# Side-chain edits in a nanobody modelled against a DUF2299 family protein

The target is a DUF2299 family protein from a Candidatus Helarchaeota archaeon.

Target sequence: MDRKQVEKKIKDWCMDEGIFKIKRPSDPKTDFIIDLTYPFNHPRPMSFVVLVPKERDLLKIICGTKISPPHLQCLKKPEIRQRFLQTFTKNMLFIQVIHSIKHEKNVPVFWELSDQIYFDGLNKNEFFKAIRKVYFAAISAILLLNELCTPGEIAKTTPEMDHIPFYG

Starting nanobody, numbered sequentially rather than by an antibody scheme: QVQLQESGGGLVQPGGSLRLSCTASESLSNFLNMGWYRQISGKERELVARIYILLNETDYSDSVKGRFTITRDNTKNTVYLQMNSLKRGDTAVYYCNADKMFFLRSSNIWGQGTQVTVSS

Folding the sequences together gives this model.
């Protein structure tokens, strides 16, 4: 499958599912870059980048996330920060998602979660499985932050999914 | 291509004040941090002040603490350096710098610089 065929398939699948956002201008290191928003028509959509590197016959699916101001304040506490990083890393291993964390002043400020699909394994089913896997990995990280940054209250009445206000 | 435009440099007497401005061609939310560096004649470029966009924190070199204040205006895509109690040793070319967030690659962007001269 050639790179133009891959680009057309990705665009068509994303348009059919209503998640296509824009194709970015050409980049010297990539054949194409597509922005999308997933899930479609959802209260907590996230921005993804899908790209093909010039030197590799694979598709990368990437979700980059800025950590919200309340969670950043919480992560300034060294004990909470260490527990977050340890559990985050273990969870990404179990989910089988590639991860990278950017730090400033020893505080995690941004993470990138990704998966990749070689062209010989690429189809609509595998494409959307990878997107969903990366999305759930991002949700798991946000839920982990909500757990660690909520002081040890015994009873909570509100589901945690509804207070992820800054991720997306 | 992101561009940074500095302004506000000039000639000032010792003890005087200046405010430098740095306007970015895109939203400040696209950066991890922004700041000011200076190059004193015959020396290497050195950090003066930095603002961490996501952390909303600031850092200053020891030589300017208490005299200089870095601030931002997100609606104008502009970062400011208020320089008070200027000394002759503050004479330098001042450069705006931004560290752009892009696939966890840092991409340092520099302005052209603005001259500050402290002389009586």
């Amino acid at each position: 499958m050639d790179r133009k065929q891959v680009e057309k398939k990705i665009k068509d699948w994303c348009m059919d599912e209503g998640i296509f956002k824009i194709k970015r201008p050409s980049d010297p290191k990539t054949d194409f870059i597509i922005d999308l928003t997933y899930p479609f028509n959802h209260p907590r959509p996230m921005s993804f980048v899908v790209l093909v590197p010039k030197e590799r016959d694979l598709l990368k699916i990437i979700c980059g996330t800025k950590i919200s101001p309340p969670h950043l304040q919480c992560l300034k506490k060294p004990e909470i920060r260490q527990r977050f990083l340890q559990t985050f890393t273990k969870n990404m291993l179990f989910i089988q998602v590639i991860h990278s964390i950017k730090h400033e002043k020893n505080v995690p400020v941004f993470w990138e979660l990704s998966d990749q699909i070689y062209f010989d394994g690429l189809n609509k089913n595998e494409f959307f499985k990878a997107i969903r896997k990366v999305y759930f990995a991002a949700i798991s990280a946000i839920l982990l932050l909500n757990e660690l940054c909520t002081p040890g209250e015994i009873a909570k009445t509100t589901p945690e999914m509804d207070h992820i206000p800054f991720y997306g | 291509q992101v561009q940074l435009q500095e302004s506000g440099g000039g000639l000032v007497q010792p003890g005087g004040s200046l405010r430098l401005s740095c306007t970015a061609s895109e939203s400040l939310s696209n950066f991890l941090n922004m700041g000011w560096y200076r190059q004193i004649s015959g020396k290497e470029r050195e950090l003066v002040a930095r603002i961490y966009i996501l952390l909303n924190e600031t850092d200053y070199s020891d030589s300017v603490k208490g005299r200089f204040t870095i601030t931002r205006d997100n609606t104008k895509n502009t970062v400011y350096l208020q320089m008070n109690s200027l000394k002759r040793g503050d004479t330098a070319v001042y450069y705006c710098n931004a560290d752009k967030m892009f696939f966890l690659r840092s991409s340092n962007i520099w302005g052209q610089g603005t001259q500050v001269t402290v002389s009586s």

All structures and binding outcomes described here are computational predictions, not laboratory measurements.

(1) The CDR1 edit p.Ser29Tyr ranks far worse than the starting nanobody, which remains the parent sequence. The binder's Ser29 forms a backbone hydrogen bond with target Lys66, whereas the tyrosine design has no reliable pose. An aromatic ring may be too bulky for this position.

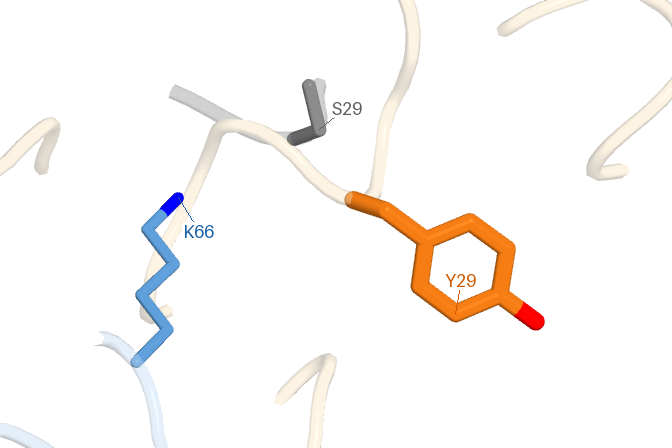
The edit p.Ser29Tyr beside target Lys66, with the old side chain in gray, the new one in orange and the target in blue. The close-ups each come from a single predicted structure, whose polar contacts are dashed; the text counts only contacts that most of the models share.

(2) With p.Ser29Val, the design also ranks far worse and is set aside. No dependable pose emerges, so the fate of the bond to target Lys66 is unknown. Valine is much smaller than tyrosine, which suggests that even modest added bulk, or the loss of the serine hydroxyl, is costly.

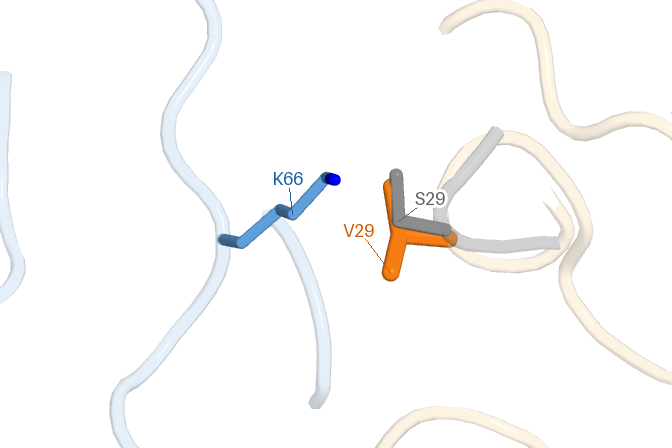
The edit p.Ser29Val near target Lys66, overlaid on the parent's pose.

(3) Combining p.Met101Leu, p.Phe102Ser and p.Leu104Trp in CDR3 gives a design that ranks better and becomes the parent sequence. The pose shifts. Leu101 keeps methionine's contacts with target Lys66 and Phe110, Ser102 replaces a ring that only grazed target Arg24, and both new residues form backbone hydrogen bonds with target Lys102. Where Leu104 lay against the target's Ser100, Lys102, Phe110 and Glu112, Trp104 covers Arg24, Ile33, Val49, Leu51 and Ile62. The binder's Phe103 moves the other way, leaving target Val49 and Ile62 for Ser100, Ile101 and Lys102. A broad indole plausibly suits the largely aliphatic patch it now covers, but no edit can be credited alone.

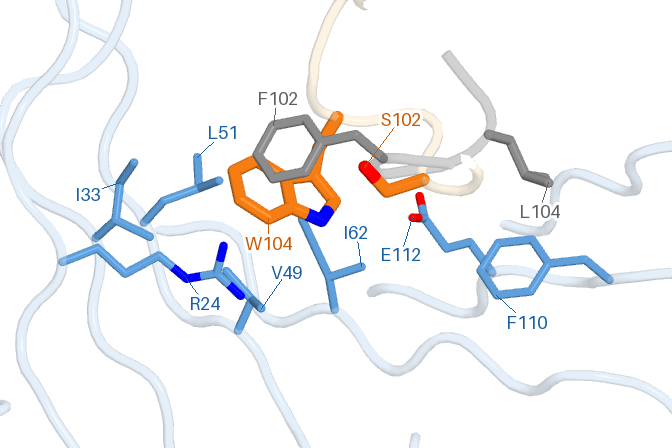
The edits p.Leu104Trp and p.Phe102Ser, with the old binder overlaid on the new pose, among target Arg24, Ile33, Val49, Leu51 and Ile62.

(4) The edit p.Phe103Ala ranks far worse and is dropped. In the parent sequence, this CDR3 ring rests against target Ser100, Ile101, Lys102, Phe110 and Glu112, and its backbone hydrogen-bonds to Glu112. With only a methyl group left, the binder cannot be placed with confidence, suggesting that the ring helps anchor the loop.

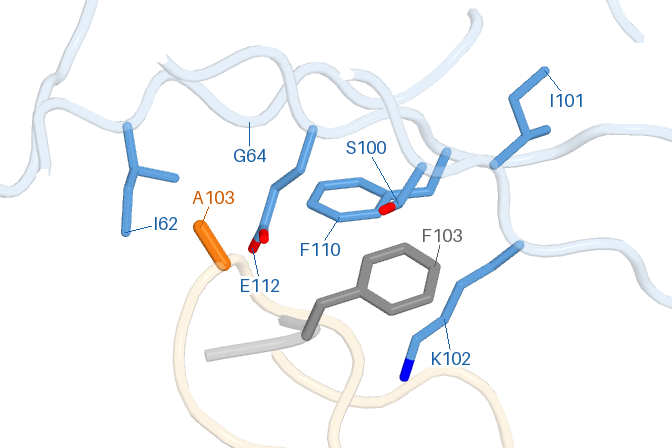
The edit p.Phe103Ala on the parent's pose, near target Ser100, Ile101, Lys102, Phe110 and Glu112.

(5) A design carrying p.Leu55Arg in CDR2 with p.Lys100Ile and p.Leu101Ile in CDR3 ranks far worse, leaving the parent sequence unchanged. It has no trustworthy pose. In the parent, Leu55 touches target Leu72, Glu104, Lys105, Val107 and Val109, while the backbones of Lys100 and Leu101 bond to target Lys102. Arginine may fit poorly among nonpolar side chains and beside a lysine, and the β-branched isoleucines may strain CDR3. These possibilities cannot be separated.

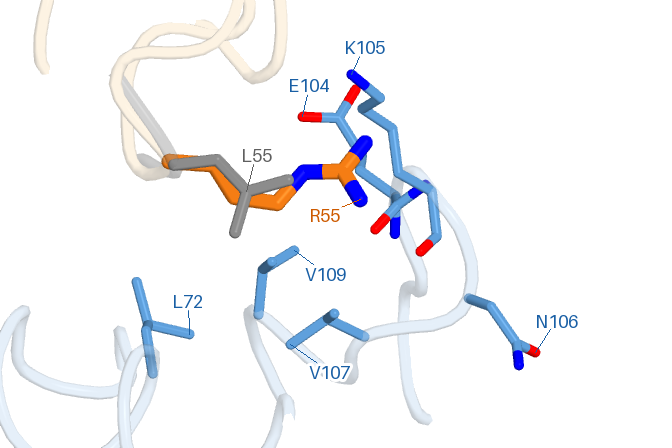
The edit p.Leu55Arg on the parent's pose, near target Leu72, Glu104, Lys105, Val107 and Val109.

(6) On its own, the CDR2 edit p.Leu54Phe ranks better and is carried forward. Leucine touched target Lys66 and Val109; phenylalanine keeps both, reaches Leu72 and Glu104, and adds a backbone hydrogen bond to Glu104. Elsewhere in the binder, Ser29 and Asn30 gain hydrogen bonds to target Lys66, and the Ile53 backbone gains one to Glu104. In exchange, Asn33 loses its bond to Glu104 and Leu55 leaves Leu72 and Val109. The larger ring probably fills this partly nonpolar site more completely and settles the neighbouring loops.

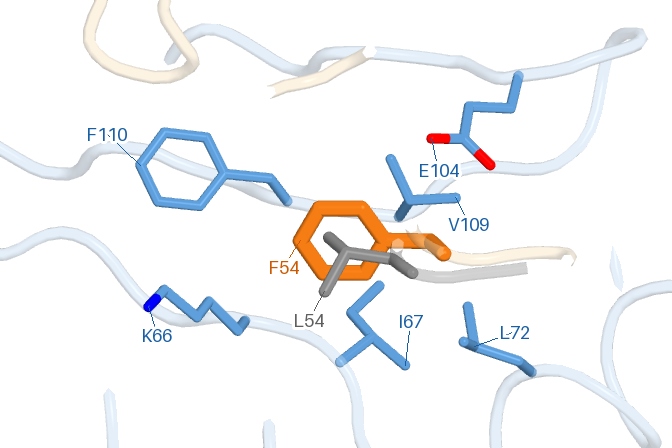
The edit p.Leu54Phe among target Lys66, Leu72, Glu104 and Val109.

(7) Together, p.Ser29Trp, p.Phe103Leu and p.Trp104Met rank far worse and are discarded. The model finds no convincing pose. The edits remove the serine that bonds to target Lys66, the ring beside target Phe110 and the indole over the patch around target Val49. Any could be responsible, and the bulky residue at 29 echoes design 1.

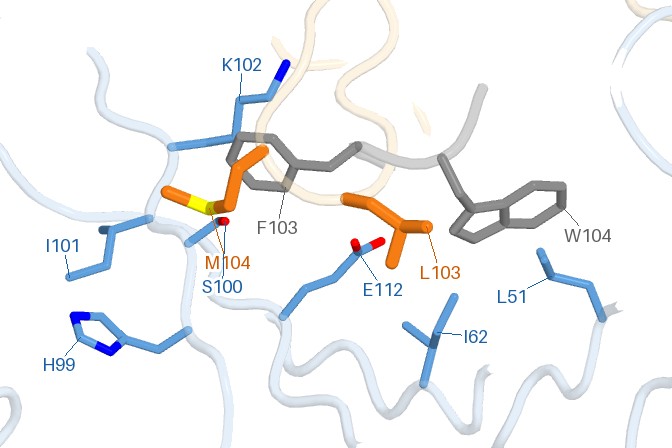
The edits p.Phe103Leu and p.Trp104Met on the parent's pose, near target Leu51, Ile62, Lys102 and Glu112.

(8) Introducing p.Ile53Asp in CDR2 and p.Ser102Arg in CDR3 makes the design rank far worse, and neither is kept. Asp53 trades a backbone hydrogen bond to target Glu104 for a salt bridge with Lys66, while the binder's Ser29 and Asn30 lose hydrogen bonds to that lysine and Phe54 loses its packing against Glu104. Ser102 only brushed target Phe110 and Glu112; Arg102 bonds to the backbone of target Gly168 but lies near the like charge of Arg24. The new polar contacts may not repay that repulsion and the lost interactions.

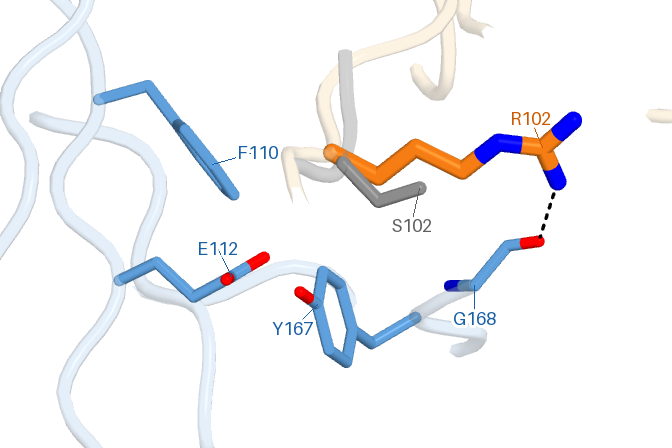
The edit p.Ser102Arg near target Phe110, Glu112, Tyr167 and Gly168.

(9) The edits p.Ser29Ala, p.Tyr52Thr and p.Arg105Asn rank far worse as a set, so the parent sequence stands. Ala29 keeps the backbone bond to target Lys66 but cannot supply the side-chain one. In CDR2, Tyr52 lay against target Glu104 and Lys105; Thr52 touches and hydrogen-bonds to Glu104 but no longer reaches Lys105, which the binder's Glu57 now rests against. Asn105 removes a like charge near target Arg24 and makes no lasting contact. Losing the serine hydroxyl and the tyrosine ring may outweigh that relief.

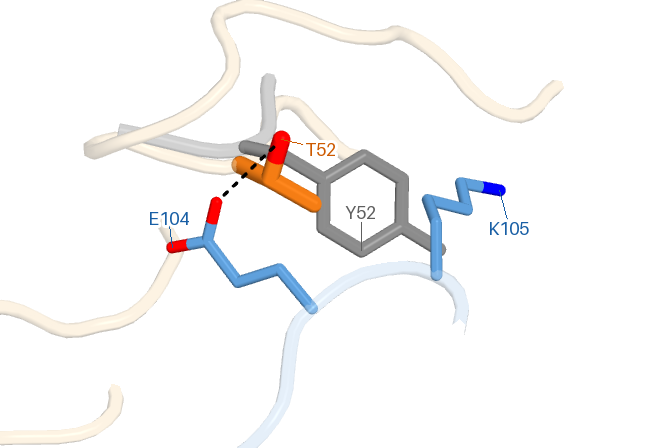
The edit p.Tyr52Thr beside target Glu104 and Lys105.

(10) Although chemically conservative, p.Ile53Leu, p.Asp59Glu and p.Phe103Tyr together rank far worse and are not retained. Leu53 lacks the earlier backbone bond to target Glu104, and Glu59 lacks aspartate's salt bridge to target Lys105; neither holds a stable contact. Tyr103 leaves the phenylalanine's site and its bond to target Glu112, lying instead against Val49. The binder's Ser29 and Asn30 also lose hydrogen bonds to Lys66, Trp104 leaves Arg24, and Arg105 approaches the like charge of target Lys29. Small changes in shape appear able to disturb all three loops.

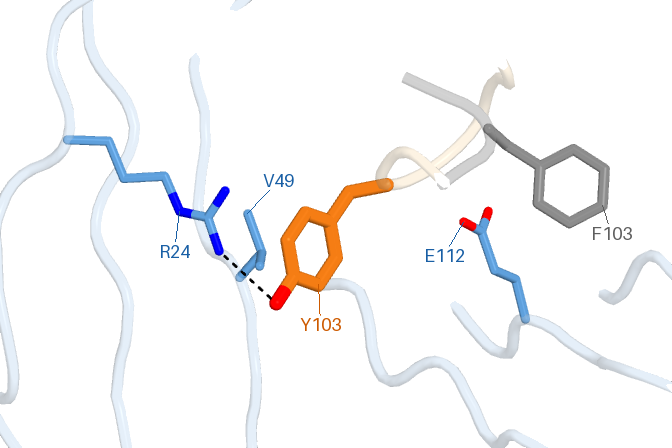
The edit p.Phe103Tyr, with the old binder overlaid on the new pose, near target Arg24, Val49 and Glu112.

(11) Made alone, p.Phe103Leu ranks far worse and is rejected. The pose shifts, and in place of the ring's broad contact and backbone bond, Leu103 only skims target Glu112. The binder's Asn30 also loses its bond to target Lys66. Taken with design 4, this suggests that position 103 needs a large, flat side chain rather than hydrophobicity alone.

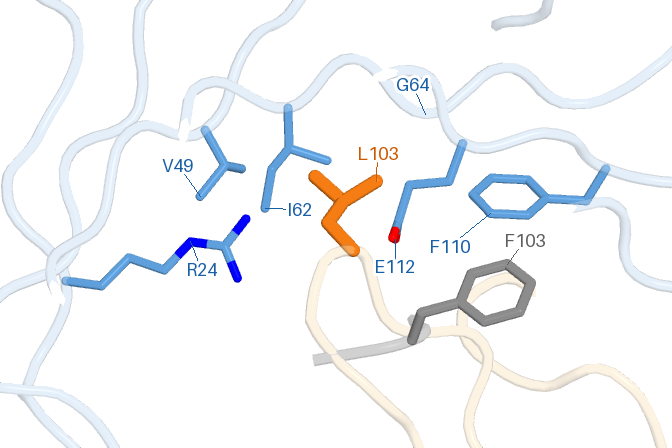
The edit p.Phe103Leu, with the old binder overlaid on the new pose, near target Val49, Ile62, Phe110 and Glu112.

(12) When p.Phe103Leu is joined by p.Leu32Asn in CDR1 and p.Leu101Met, the design again ranks far worse than the parent sequence, which is retained. Asn32 scarcely meets target Lys102 and Glu104, against which leucine sat. Met101 keeps target Phe110 but exchanges Lys66 for Lys102. Leu103 now contacts target Phe48, Val49, Ile62, Cys63, Gly64 and Glu112, with a backbone bond to Arg24. The binder's Asn33 and Leu55 recover contacts lost in design 6, but the hydrogen bonds that Ser29, Asn30 and Ile53 gained there disappear. An extensive new footing for leucine thus does not rescue this combination.

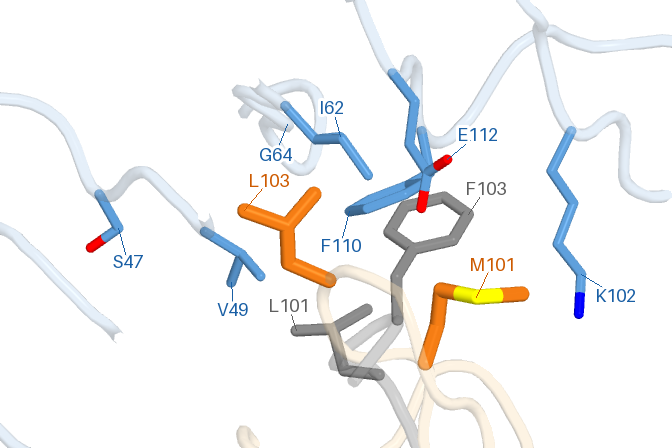
The edits p.Phe103Leu and p.Leu101Met, with the old binder overlaid on the new pose, near target Val49, Ile62, Lys102 and Phe110.

(13) The CDR3 pair p.Lys100Asn and p.Phe103Trp ranks better and becomes the parent sequence. Position 100 makes only glancing contact with target Lys102, before and after. Trp103 moves from the phenylalanine's site around target Ser100 and Phe110 to lie against Lys60, Ile62 and Glu112, keeping the backbone bond to Glu112 and adding a side-chain one. The binder's Ser102 and Trp104 also gain hydrogen bonds to Glu112, and Leu101 regains its backbone bond to Lys102. An indole offers both a wide face and an NH donor suited to a carboxylate, which makes tryptophan the likelier contributor. Removing a positive charge near a target lysine may also help, and neither edit is tested alone.

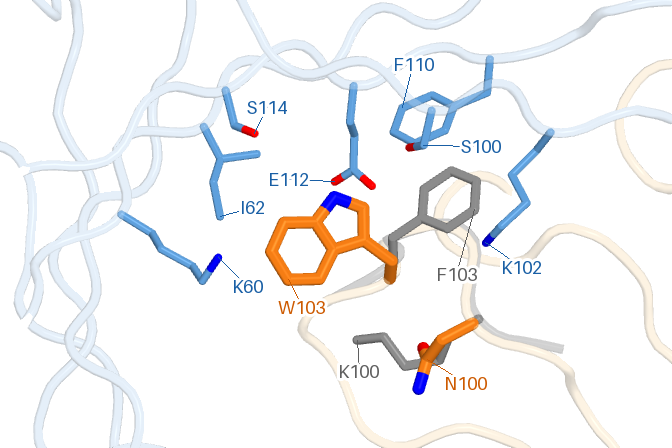
The edits p.Phe103Trp and p.Lys100Asn near target Lys60, Ile62, Lys102 and Glu112.

(14) Changing CDR2 with p.Ile53Leu, p.Phe54Leu and p.Leu55Gln yields a design that ranks far worse and is abandoned. Its pose is too uncertain to interpret. In the parent sequence, all three backbones bond to target Glu104, while Phe54 and Leu55 between them cover target Lys66, Leu72, Lys105, Val107 and Val109. Reversing the edit of design 6 and making its neighbour polar probably weakens this nonpolar contact.

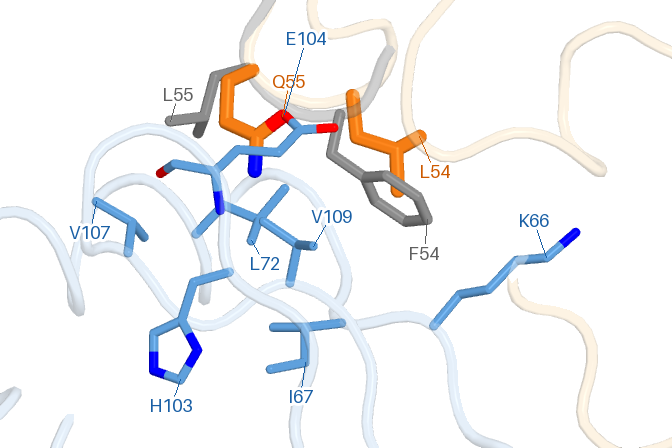
The edits p.Phe54Leu and p.Leu55Gln on the parent's pose, near target Lys66, Leu72, Glu104, Val107 and Val109.

(15) The edit p.Leu101Pro ranks far worse and is not adopted. Proline still touches target Phe110 but loses leucine's contact with Lys66 and its backbone bond to Lys102. Its lack of an amide hydrogen and its constrained backbone could explain this. The effects spread through the binder: Ser29 loses a hydrogen bond to Lys66, Ile53 loses its bond to Glu104, and Phe54 leaves Leu72 for Phe110. Renewed contacts from Asn33 to Glu104 and Leu55 to Val109 apparently do not compensate.

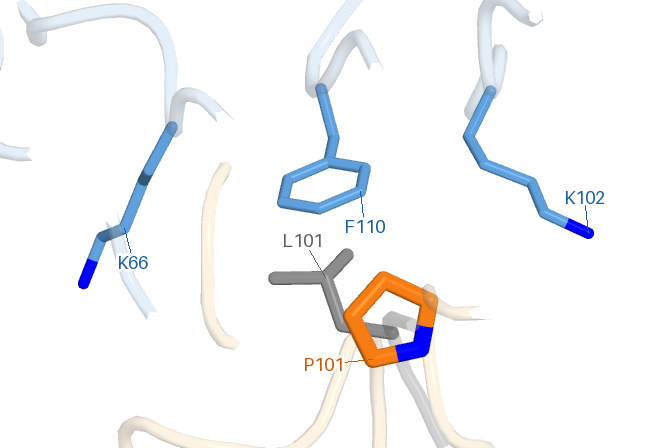
The edit p.Leu101Pro among target Lys66, Lys102 and Phe110.

Design 13 is the best overall. It carries p.Leu54Phe, p.Lys100Asn, p.Met101Leu, p.Phe102Ser, p.Phe103Trp and p.Leu104Trp, ranks far better than the starting nanobody, and has a confidently predicted interface.

Final sequence: QVQLQESGGGLVQPGGSLRLSCTASESLSNFLNMGWYRQISGKERELVARIYIFLNETDYSDSVKGRFTITRDNTKNTVYLQMNSLKRGDTAVYYCNADNLSWWRSSNIWGQGTQVTVSS

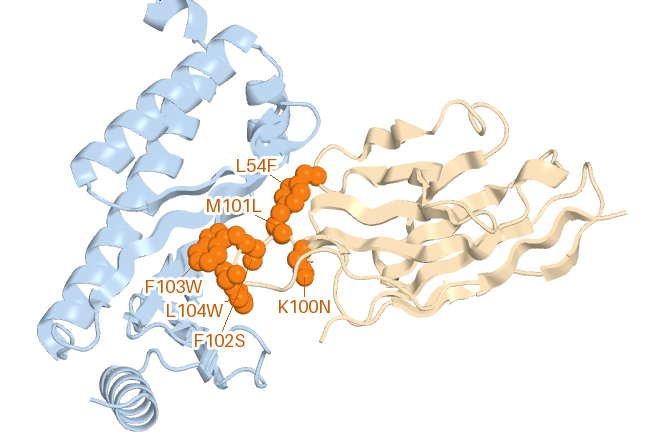
The final complex, with the target in pale blue, the binder in pale orange and the side chains that differ from the start as orange spheres.

Against this target, the predictions favor large aromatic side chains at binder positions 54, 103 and 104. Phe54 lies between target Lys66, Leu72 and Val109, Trp103 against Lys60 and Ile62, and Trp104 over Ile33, Val49, Leu51 and Ile62. Polar contacts support this packing: the backbone of binder residues 53 to 55 bonds to target Glu104, residues 102 to 104 to Glu112, Leu101 to Lys102, and the small, hydroxyl-bearing Ser29 to Lys66. The best design also retains leucines at 32 and 55, tyrosine at 52, and the salt bridges from Glu57 and Asp59 to target Lys76 and Lys105, though none of these is tested in isolation.

The predictions most clearly disfavor tyrosine or valine at 29, alanine or leucine at 103, and proline at 101. Combined edits suggest, less firmly, avoiding polar or charged residues at 55, replacements for Ile53, and further positive charge near target Arg24, which the binder's Arg105 already approaches.